Designing a nanobody against a DUF2190 protein

An arginine, long, flexible and positively charged, stands in a loop beside a set of strands on the target, a DUF2190 domain-containing protein from Oceanospirillales. The binder is a nanobody with three binding loops, CDR1, CDR2 and CDR3. All structures and binding effects described here are computed, and none is measured.

Target sequence: MSIRNDGLIKTFVADGVLQGRRLVTFGTGRMTMRQANAATDALIGVTNQIGSENHGRVDVIVSGITEVSAGASFTKGTVLTSNSEGKVVAATDPTHRIIGIALEDVETDDYAAVLLAQG

Starting nanobody: QLQLQESGPGLVKPSETLSLTCTVSGGSVSDLHYDWGWIRQPPGKGLEWIGHILLHHFTNYNPSLENRVTISVDTSKNQFSLKLSSVTAADTAVYYCARDDEEYLGDDEFDYRGQGTLVTVSS

A model of the two together, with the target as the first chain:
């Protein structure tokens, strides 16, 4: 799949193992990120395809259009949050933190094209 | 050239709120490449990270302080601020505002910080 994704990328230290194409939130240290595991986590961005081992460097896409693992099926235009695995699912509650908007229909476990619009 | 200048009262009474402002010149608090934060150094002790703000609105605080601290940004004045509530004598310290412009290297130190301002908590 070819996606033009020229958004901002920041590098952090991994707090735990981070899988590729997953949502991230703050870890326990100043410049650390962990994989998101709840819709109430602050959704900072998305890991690249590689992810990171614990204590490794992890590249995080924080703006633009990127691919994220889907945790459920949803249609384009769906406003997205995190499930317990750091995958995107539909936001259904006002307390859900937002990572962005789906740009295409997607099935569970596909990569979703997401316009990042953190909320 | 980037400069960070702390301002605020040097004396705060116990149980009140410590409030400091950092004025940024030669750069922009709105720049997404940077995190903006606060550190402090109590007398005779090492530096303690207080917290930072990322992407203008994601706050990450030292867990030991998180229920008392608020960091916010005022983009119209190119400033960011610290409020620390319910202070005690243990909060007496030199407070520094700071920026981190390195993505990975230099995690143990901010790349720019102000000259520091002493805040004393005393009745």
């Amino acid at each position: 799949m070819s996606i033009r994704n020229d958004g901002l990328i920041k590098t952090f230290v991994a707090d735990g193992v981070l899988q590729g194409r997953r949502l991230v939130t703050f870890g326990t240290g100043r410049m650390t990120m962990r994989q998101a595991n709840a819709a109430t986590d602050a959704l900072i961005g998305v890991t690249n395809q590689i992810g990171s081992e614990n204590h490794g460097r992890v590249d995080v896409i924080v703006s633009g259009i990127t691919e994220v693992s889907a945790g459920a099926s949803f249609t384009k235009g769906t406003v997205l949050t995190s499930n317990s695995e750091g995958k995107v699912v539909a936001a259904t509650d006002p307390t859900h933190r937002i990572i962005g908007i789906a740009l295409e229909d997607v099935e569970t476990d596909d990569y979703a094209a997401v316009l990042l619009a953190q909320g | 050239q980037l400069q960070l200048q702390e301002s605020g009262p040097g004396l705060v009474k116990p149980s009140e709120t410590l409030s400091l402002t950092c004025t940024v010149s030669g750069g922009s608090v709105s720049d997404l490449h940077y995190d903006w934060g606060w550190i402090r150094q109590p007398p005779g002790k090492g530096l303690e990270w207080i917290g930072h703000i990322l992407l203008h609105h994601f706050t990450n605080y030292n867990p030991s302080l998180e229920n008392r601290v608020t960091i916010s940004v005022d983009t119209s004045k190119n400033q960011f601020s610290l409020k620390l509530s319910s202070v005690t004598a243990a909060d007496t310290a030199v407070y520094y505002c700071a920026r981190d412009d390195e993505e990975y290297l230099g995690d143990d130190e901010f790349d720019y910080r102000g000259q520091g301002t002493l805040v004393t908590v005393s009745s």

Residues are numbered sequentially along each chain, without an antibody numbering scheme, which makes the target's arginine Arg30. Every replacement is in the nanobody, and each mutant is made from and compared with the best design so far. At first that is the starting nanobody, which has no reliably predicted position on the target.

Q: What does F58Y/T59F/Y104W, spanning CDR2 and CDR3, do?

A: It ranks worse, and the starting design stays. All three side chains grow, but neither design is placed reliably, so contacts cannot explain the result.

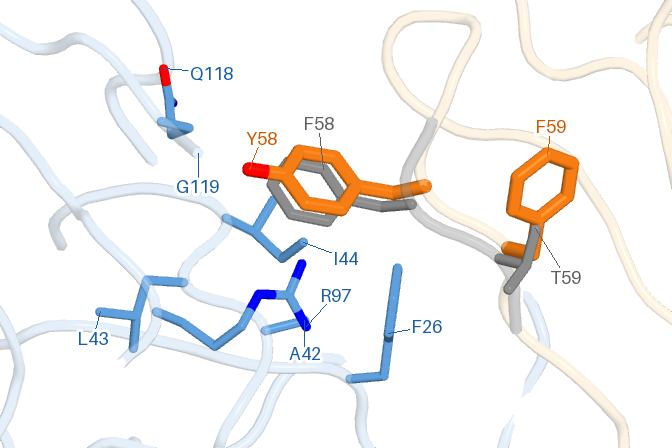
F58Y/T59F near target Phe26, Ile44 and Gln118, with old side chains in gray, new ones in orange and target residues in blue. Each close-up shows one of several predicted models, with close polar atoms joined by dashes; the description keeps to bonds found in a majority of the models.

Q: How does N60Y, in CDR2, fare?

A: This mutant also ranks worse and is set aside. A small amide gives way to a large aromatic ring, again with no dependable structure to interpret.

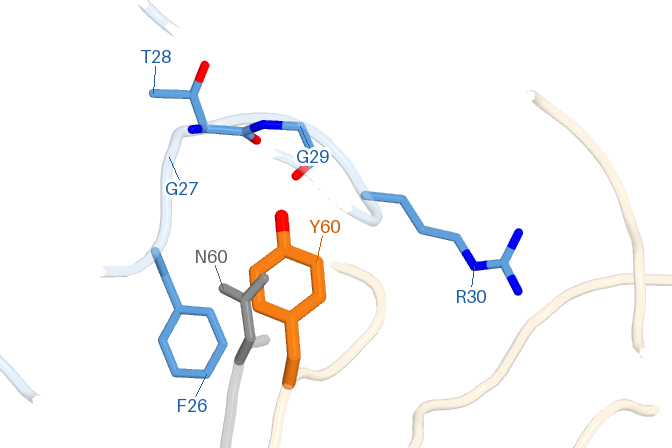
N60Y beside the target stretch from Phe26 to Arg30.

Q: What follows from D101S in CDR3?

A: It is predicted to stabilize the complex and becomes the best design so far. The nanobody, now with one less negative charge, takes a definite position on the target. Its Ser101 only grazes target Met31, so direct contact hardly explains the gain.

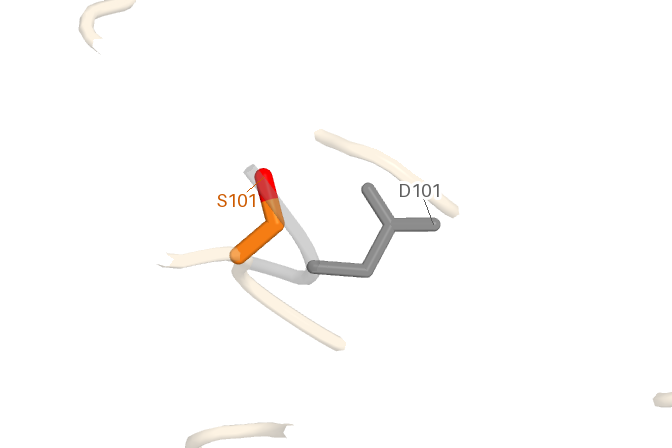
D101S, with no target residue near enough to draw.

Q: What happens with S101D/E102D/G106Y, all in CDR3?

A: The mutant ranks better and is carried forward, even though it reverses the previous replacement. The restored Asp101 brushes target Met31 just as the serine does. Binder Glu102 only skims target Lys10, Thr11 and Met31, whereas the shorter Asp102 rests against Thr11 and hydrogen-bonds to its backbone. At binder position 106, glycine's backbone hydrogen bond to target Arg30 disappears, and the tyrosine finds no lasting partner.

Asp102 is a plausible contributor, since a short side chain gives up little freedom when it fastens to a strand. With three simultaneous changes, however, none can be given the credit.

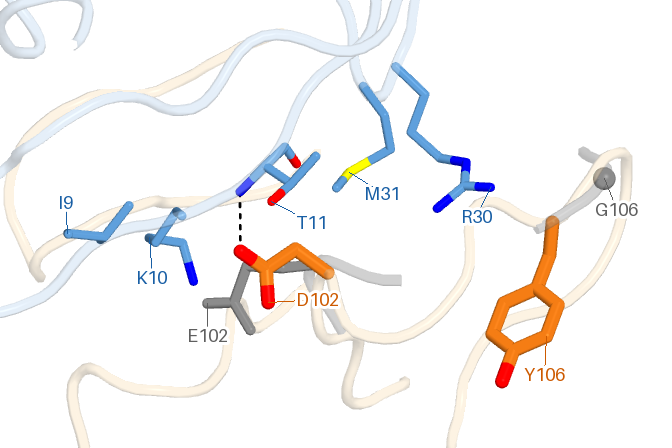
E102D/G106Y with target Lys10, Thr11, Arg30 and Met31.

Q: How does D35W/Y106Q/E109Q compare?

A: It ranks far worse and is dropped. Before the change, Asp35 in CDR1 forms a salt bridge with target Lys10, while in CDR3 Tyr106 has no persistent contact and Glu109 just reaches target Arg30. Afterwards the nanobody cannot be placed reliably. Tryptophan cannot keep the salt bridge, which may matter, but its effect is not separated from the others.

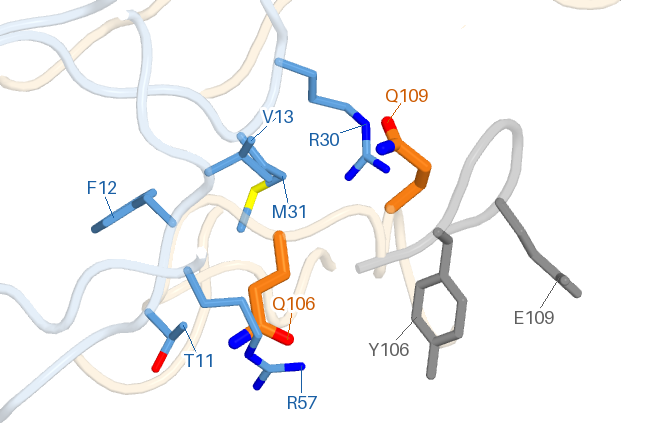
Y106Q/E109Q laid onto the earlier design's pose, near target Val13, Arg30 and Met31.

Q: What is the effect of T59M in CDR2?

A: It is predicted to destabilize the complex, so threonine stays. Either side chain makes only marginal contact with target Phe26, and the differences appear elsewhere. Binder Leu54 gains packing against target Ile44, and binder Leu55 against target Lys10, while binder Asp102 loses both its hydrogen bond and its packing with target Thr11. This suggests that a change in CDR2 can shift the fit at the expense of CDR3.

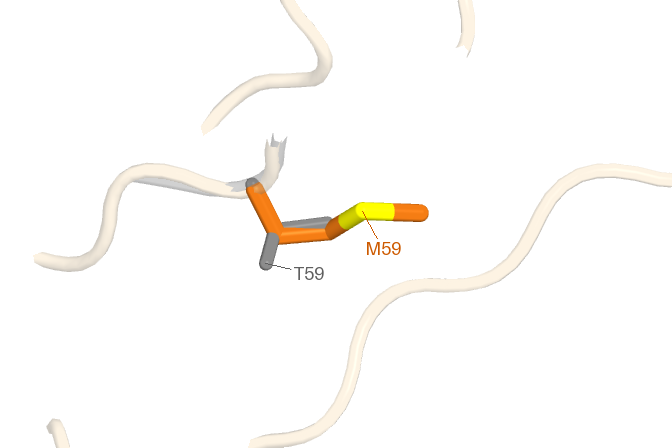
T59M, with no target residue close enough to be shown.

Q: What does L105W do in CDR3?

A: The mutant ranks far worse, and leucine is kept. Binder Leu105 lies against target Phe12, Val13 and Met31, a nonpolar patch suited to its hydrocarbon side chain. Tryptophan retains Val13 and Met31 but loses Phe12. That is a modest change for so large a drop, and the broad, rigid ring may simply fit this surface less well.

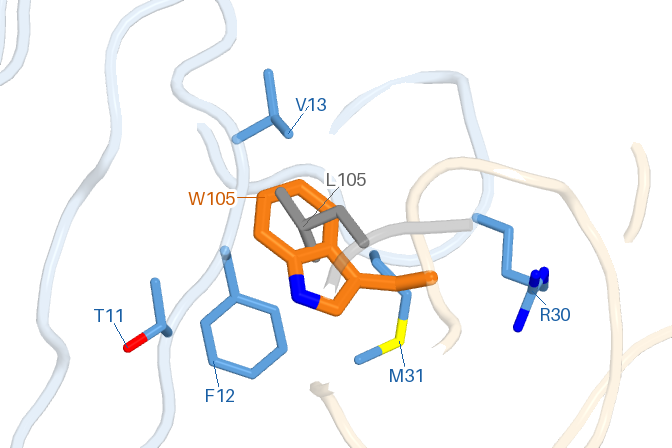
L105W with target Phe12, Val13 and Met31.

Q: Where does F58D/N60Y/D107W stand?

A: It is predicted to destabilize the complex greatly and is discarded. In the best design so far, binder Phe58 nestles among target Phe26, Ala42, Leu43, Ile44 and Gln118. Binder Asn60 leans on target Phe26 and hydrogen-bonds to the backbone of Gly29, while binder Asp107 lightly touches target Arg30. The mutant has no trustworthy placement. A charge in the largely nonpolar surroundings of Phe58 is a likely cost, though the other replacements may contribute.

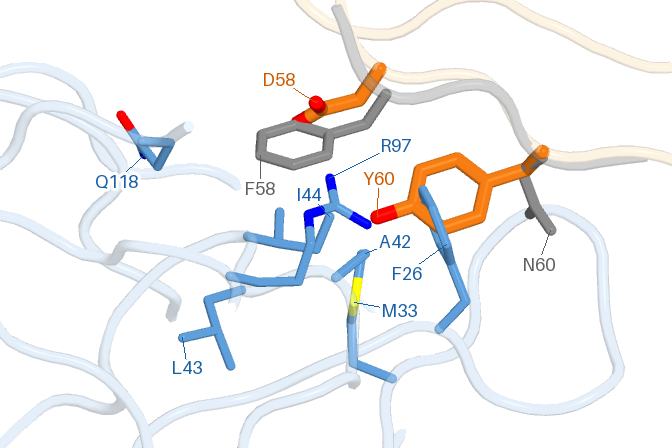
F58D/N60Y laid onto the earlier design's pose, with target Phe26, Ala42, Leu43 and Ile44.

Q: What comes of N60S?

A: It ranks worse, leaving asparagine in place. Binder Ser60 still sits against target Phe26, but the hydrogen bond to the target's Gly29 backbone is gone. Serine can form hydrogen bonds too, so the likely difficulty is that it is too short to make this one.

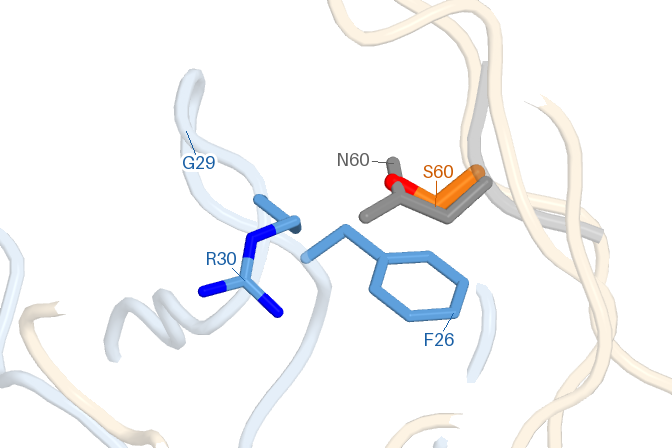
N60S with target Phe26, Gly29 and Arg30.

Q: How does the complex respond to F58S?

A: Strong destabilization is predicted, and phenylalanine stays. The ring that covers the target patch around Phe26 and Ile44 is exchanged for a small polar group, and the nanobody no longer has a well-defined position. Because this replacement is made alone, it points to binder Phe58 as a hydrophobic anchor.

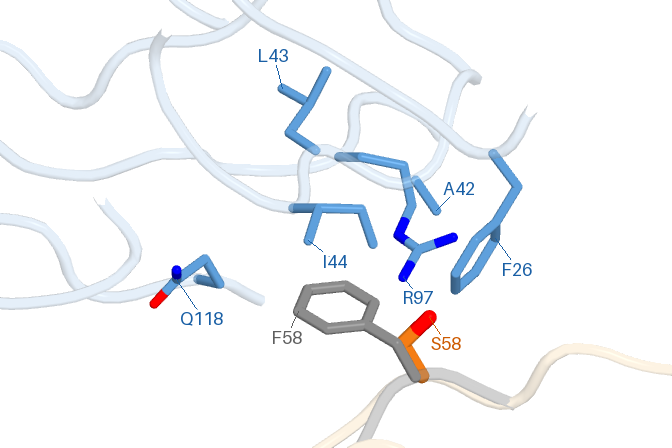
F58S laid onto the earlier design's pose, among target Phe26, Ala42, Ile44 and Gln118.

Q: What about T59I?

A: This mutant ranks far worse and is not kept. Binder Thr59 scarcely meets target Phe26, yet with isoleucine the whole placement becomes uncertain. Direct contacts do not account for that. Both side chains branch near the backbone, so threonine's smaller size or its hydroxyl may help to arrange the neighbouring Phe58 and Asn60.

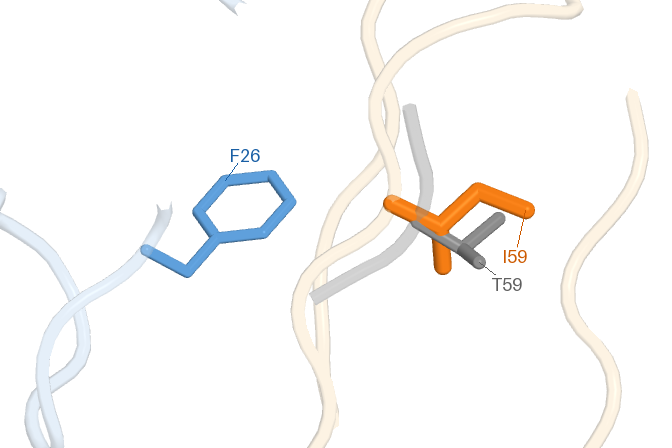
T59I laid onto the earlier design's pose, near target Phe26.

Q: What happens with D100G in CDR3?

A: It is predicted to stabilize the complex and becomes the best design so far. Binder Asp100 forms a salt bridge with target Arg30, which glycine hardly reaches. Other residues take over: binder Asp35 gives up its salt bridge with target Lys10 to pair with and pack against Arg30, and binder Asp107 gains a hydrogen bond to the Arg30 backbone.

Removing the side chain may give the arginine room, or let CDR3 bend differently. Losing a salt bridge can be worthwhile when the charge finds another partner.

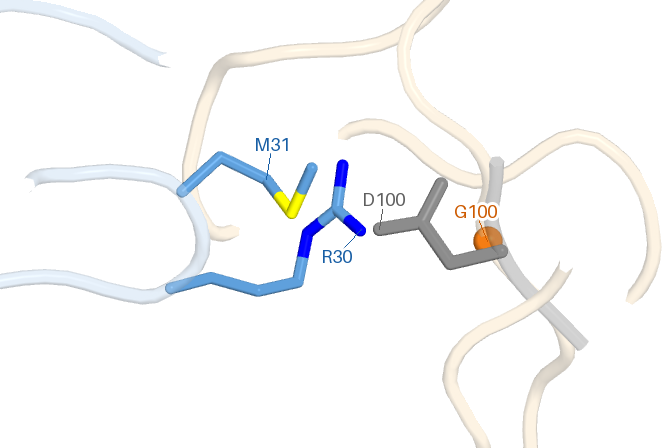
D100G with target Arg30 and Met31.

Q: How does L55F/D101S/D102E fare?

A: It ranks far worse and is set aside. In CDR2, Phe55 keeps leucine's contact with target Val62 and adds Lys10. In CDR3, Ser101 still grazes target Arg30 but no longer Met31, and Glu102 keeps aspartate's interactions with target Thr11 while adding a further hydrogen bond to it.

These contacts do not explain the drop, although the larger side chains might introduce strain. D101S is favorable in the starting design, but that is no guarantee for a combination containing it.

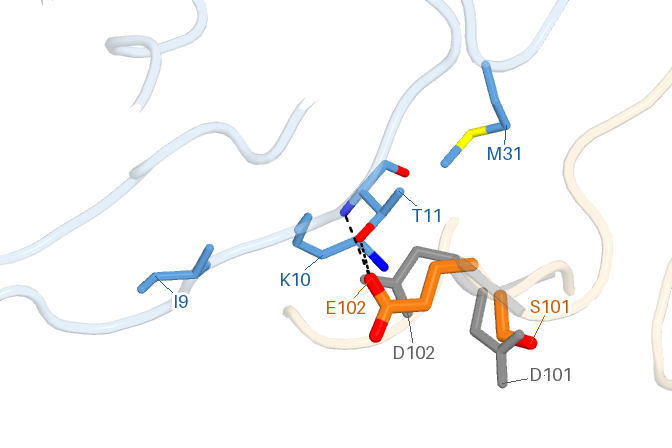
D101S/D102E with target Ile9, Lys10, Thr11 and Met31.

Q: What is the effect of D35E in CDR1?

A: The replacement is predicted to destabilize the complex, so aspartate remains. Glutamate preserves the salt bridge and packing with target Arg30 and also reaches Met31. Binder Asn60 gains a hydrogen bond to the Arg30 backbone, and the backbone of binder Tyr106 bonds to the same arginine, but binder Leu105 loses its packing against target Thr11. The charge is unchanged, so the extra length may be disturbing the surrounding fit.

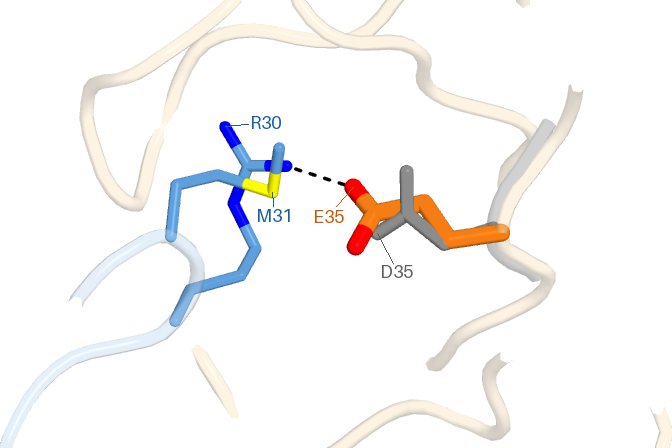
D35E beside target Arg30 and Met31.

Q: Where does D102Q rank?

A: Far worse, and it is dropped. Binder Asp102 lies against target Thr11 and bonds to its backbone, whereas glutamine hydrogen-bonds to target Lys10 and rests on Met31. Target Val13 gains contact with binder Tyr106 and loses it with Leu105, and binder Asp107 loses its bond to the target's Arg30 backbone. The longer, neutral side chain appears to change how much of CDR3 is seated.

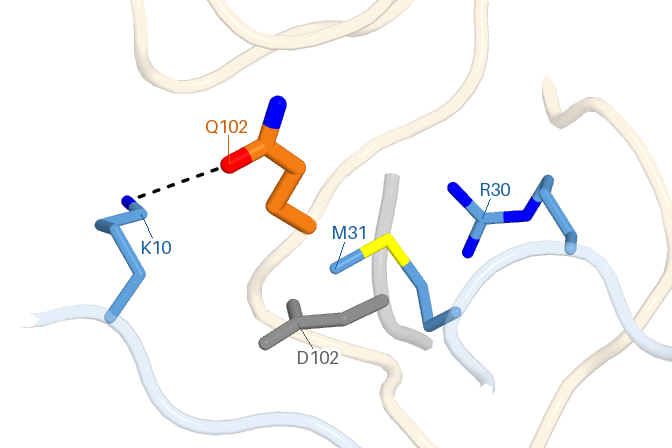
D102Q, with the old binder laid onto the new pose, near target Lys10, Arg30 and Met31.

Q: What does H33Y/T59V/N60E do across CDR1 and CDR2?

A: It is predicted to destabilize the complex strongly and is not carried forward. Binder position 33 keeps its backbone hydrogen bond to target Lys10, and position 59 still only brushes target Phe26. Glu60 stays against Phe26 but lacks asparagine's bond to the target's Gly29 backbone.

Elsewhere, target Arg30 loses its packing with binder Asp35 and its backbone bond with binder His52, and binder Leu54 leaves target Phe26. Binder Leu105 gains contact with target Phe12, and binder Tyr106 with target Val13 and the His55 backbone. The missing Gly29 bond echoes N60S, but the damage cannot be assigned to one replacement.

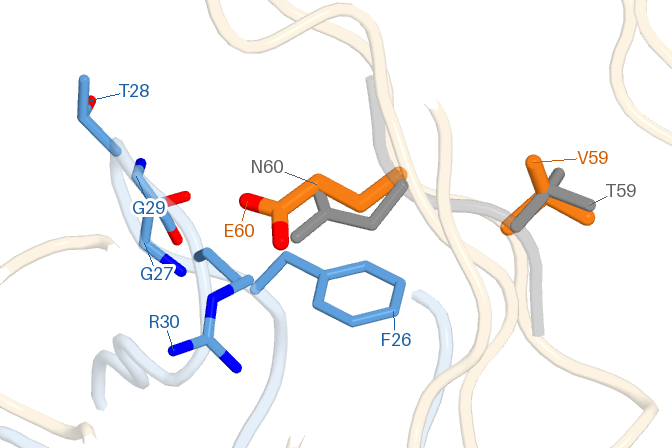
T59V/N60E beside target residues Phe26 to Arg30.

Q: How does H57R/F58L/T59I, all in CDR2, compare?

A: The mutant ranks far worse and is discarded. Beforehand, binder Phe58 presses against target Phe26, Ala42, Ile44 and Gln118, while its neighbours His57 and Thr59 only skim target Gln118 and Phe26, respectively. Afterwards no dependable placement emerges. Leucine may fill the space less well than a ring, but T59I alone is very unfavorable in an earlier design, so leucine's own effect is unknown.

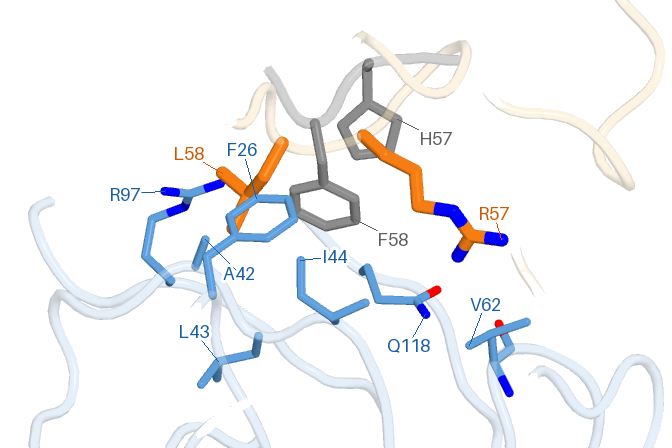
H57R/F58L laid onto the earlier design's pose, with target Phe26, Ile44, Val62 and Gln118.

The best design overall is the one produced by D100G, which differs from the start by D100G/E102D/G106Y. It ranks far better than the starting nanobody, and its interface is predicted with moderate confidence.

Final nanobody: QLQLQESGPGLVKPSETLSLTCTVSGGSVSDLHYDWGWIRQPPGKGLEWIGHILLHHFTNYNPSLENRVTISVDTSKNQFSLKLSSVTAADTAVYYCARGDDEYLYDDEFDYRGQGTLVTVSS

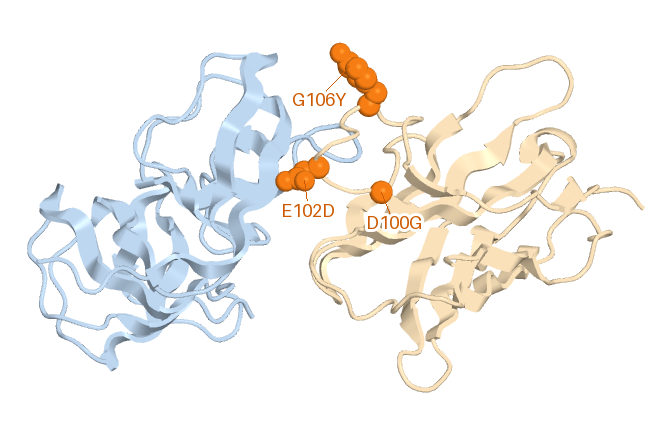
The whole final complex, with the target in pale blue, the binder in pale orange and the side chains that differ from the start as orange spheres.

The predictions favor a binder that surrounds target Arg30. A short acid at binder position 35 supplies the salt bridge, with glycine preferred over a second acid at 100. Binder Trp49 in the framework, His52 and Phe110 pack around the arginine, His52 and Asp107 hydrogen-bond to its backbone, and the backbones of Tyr104 and Glu109 bond to it as well, though none of these supporting residues is tested alone.

In CDR2, the predictions favor phenylalanine at 58 for the target patch around Phe26 and Ile44, threonine at 59, and asparagine at 60 to reach the target's Gly29 backbone. In CDR3, they favor a short aspartate at 102 against target Thr11 and a medium-sized nonpolar leucine at 105 against target Val13 and Met31. They disfavor a small polar residue at 58, larger nonpolar residues at 59, serine or tyrosine at 60, tryptophan at 105, and longer side chains at 35 or 102, even where these bring new contacts.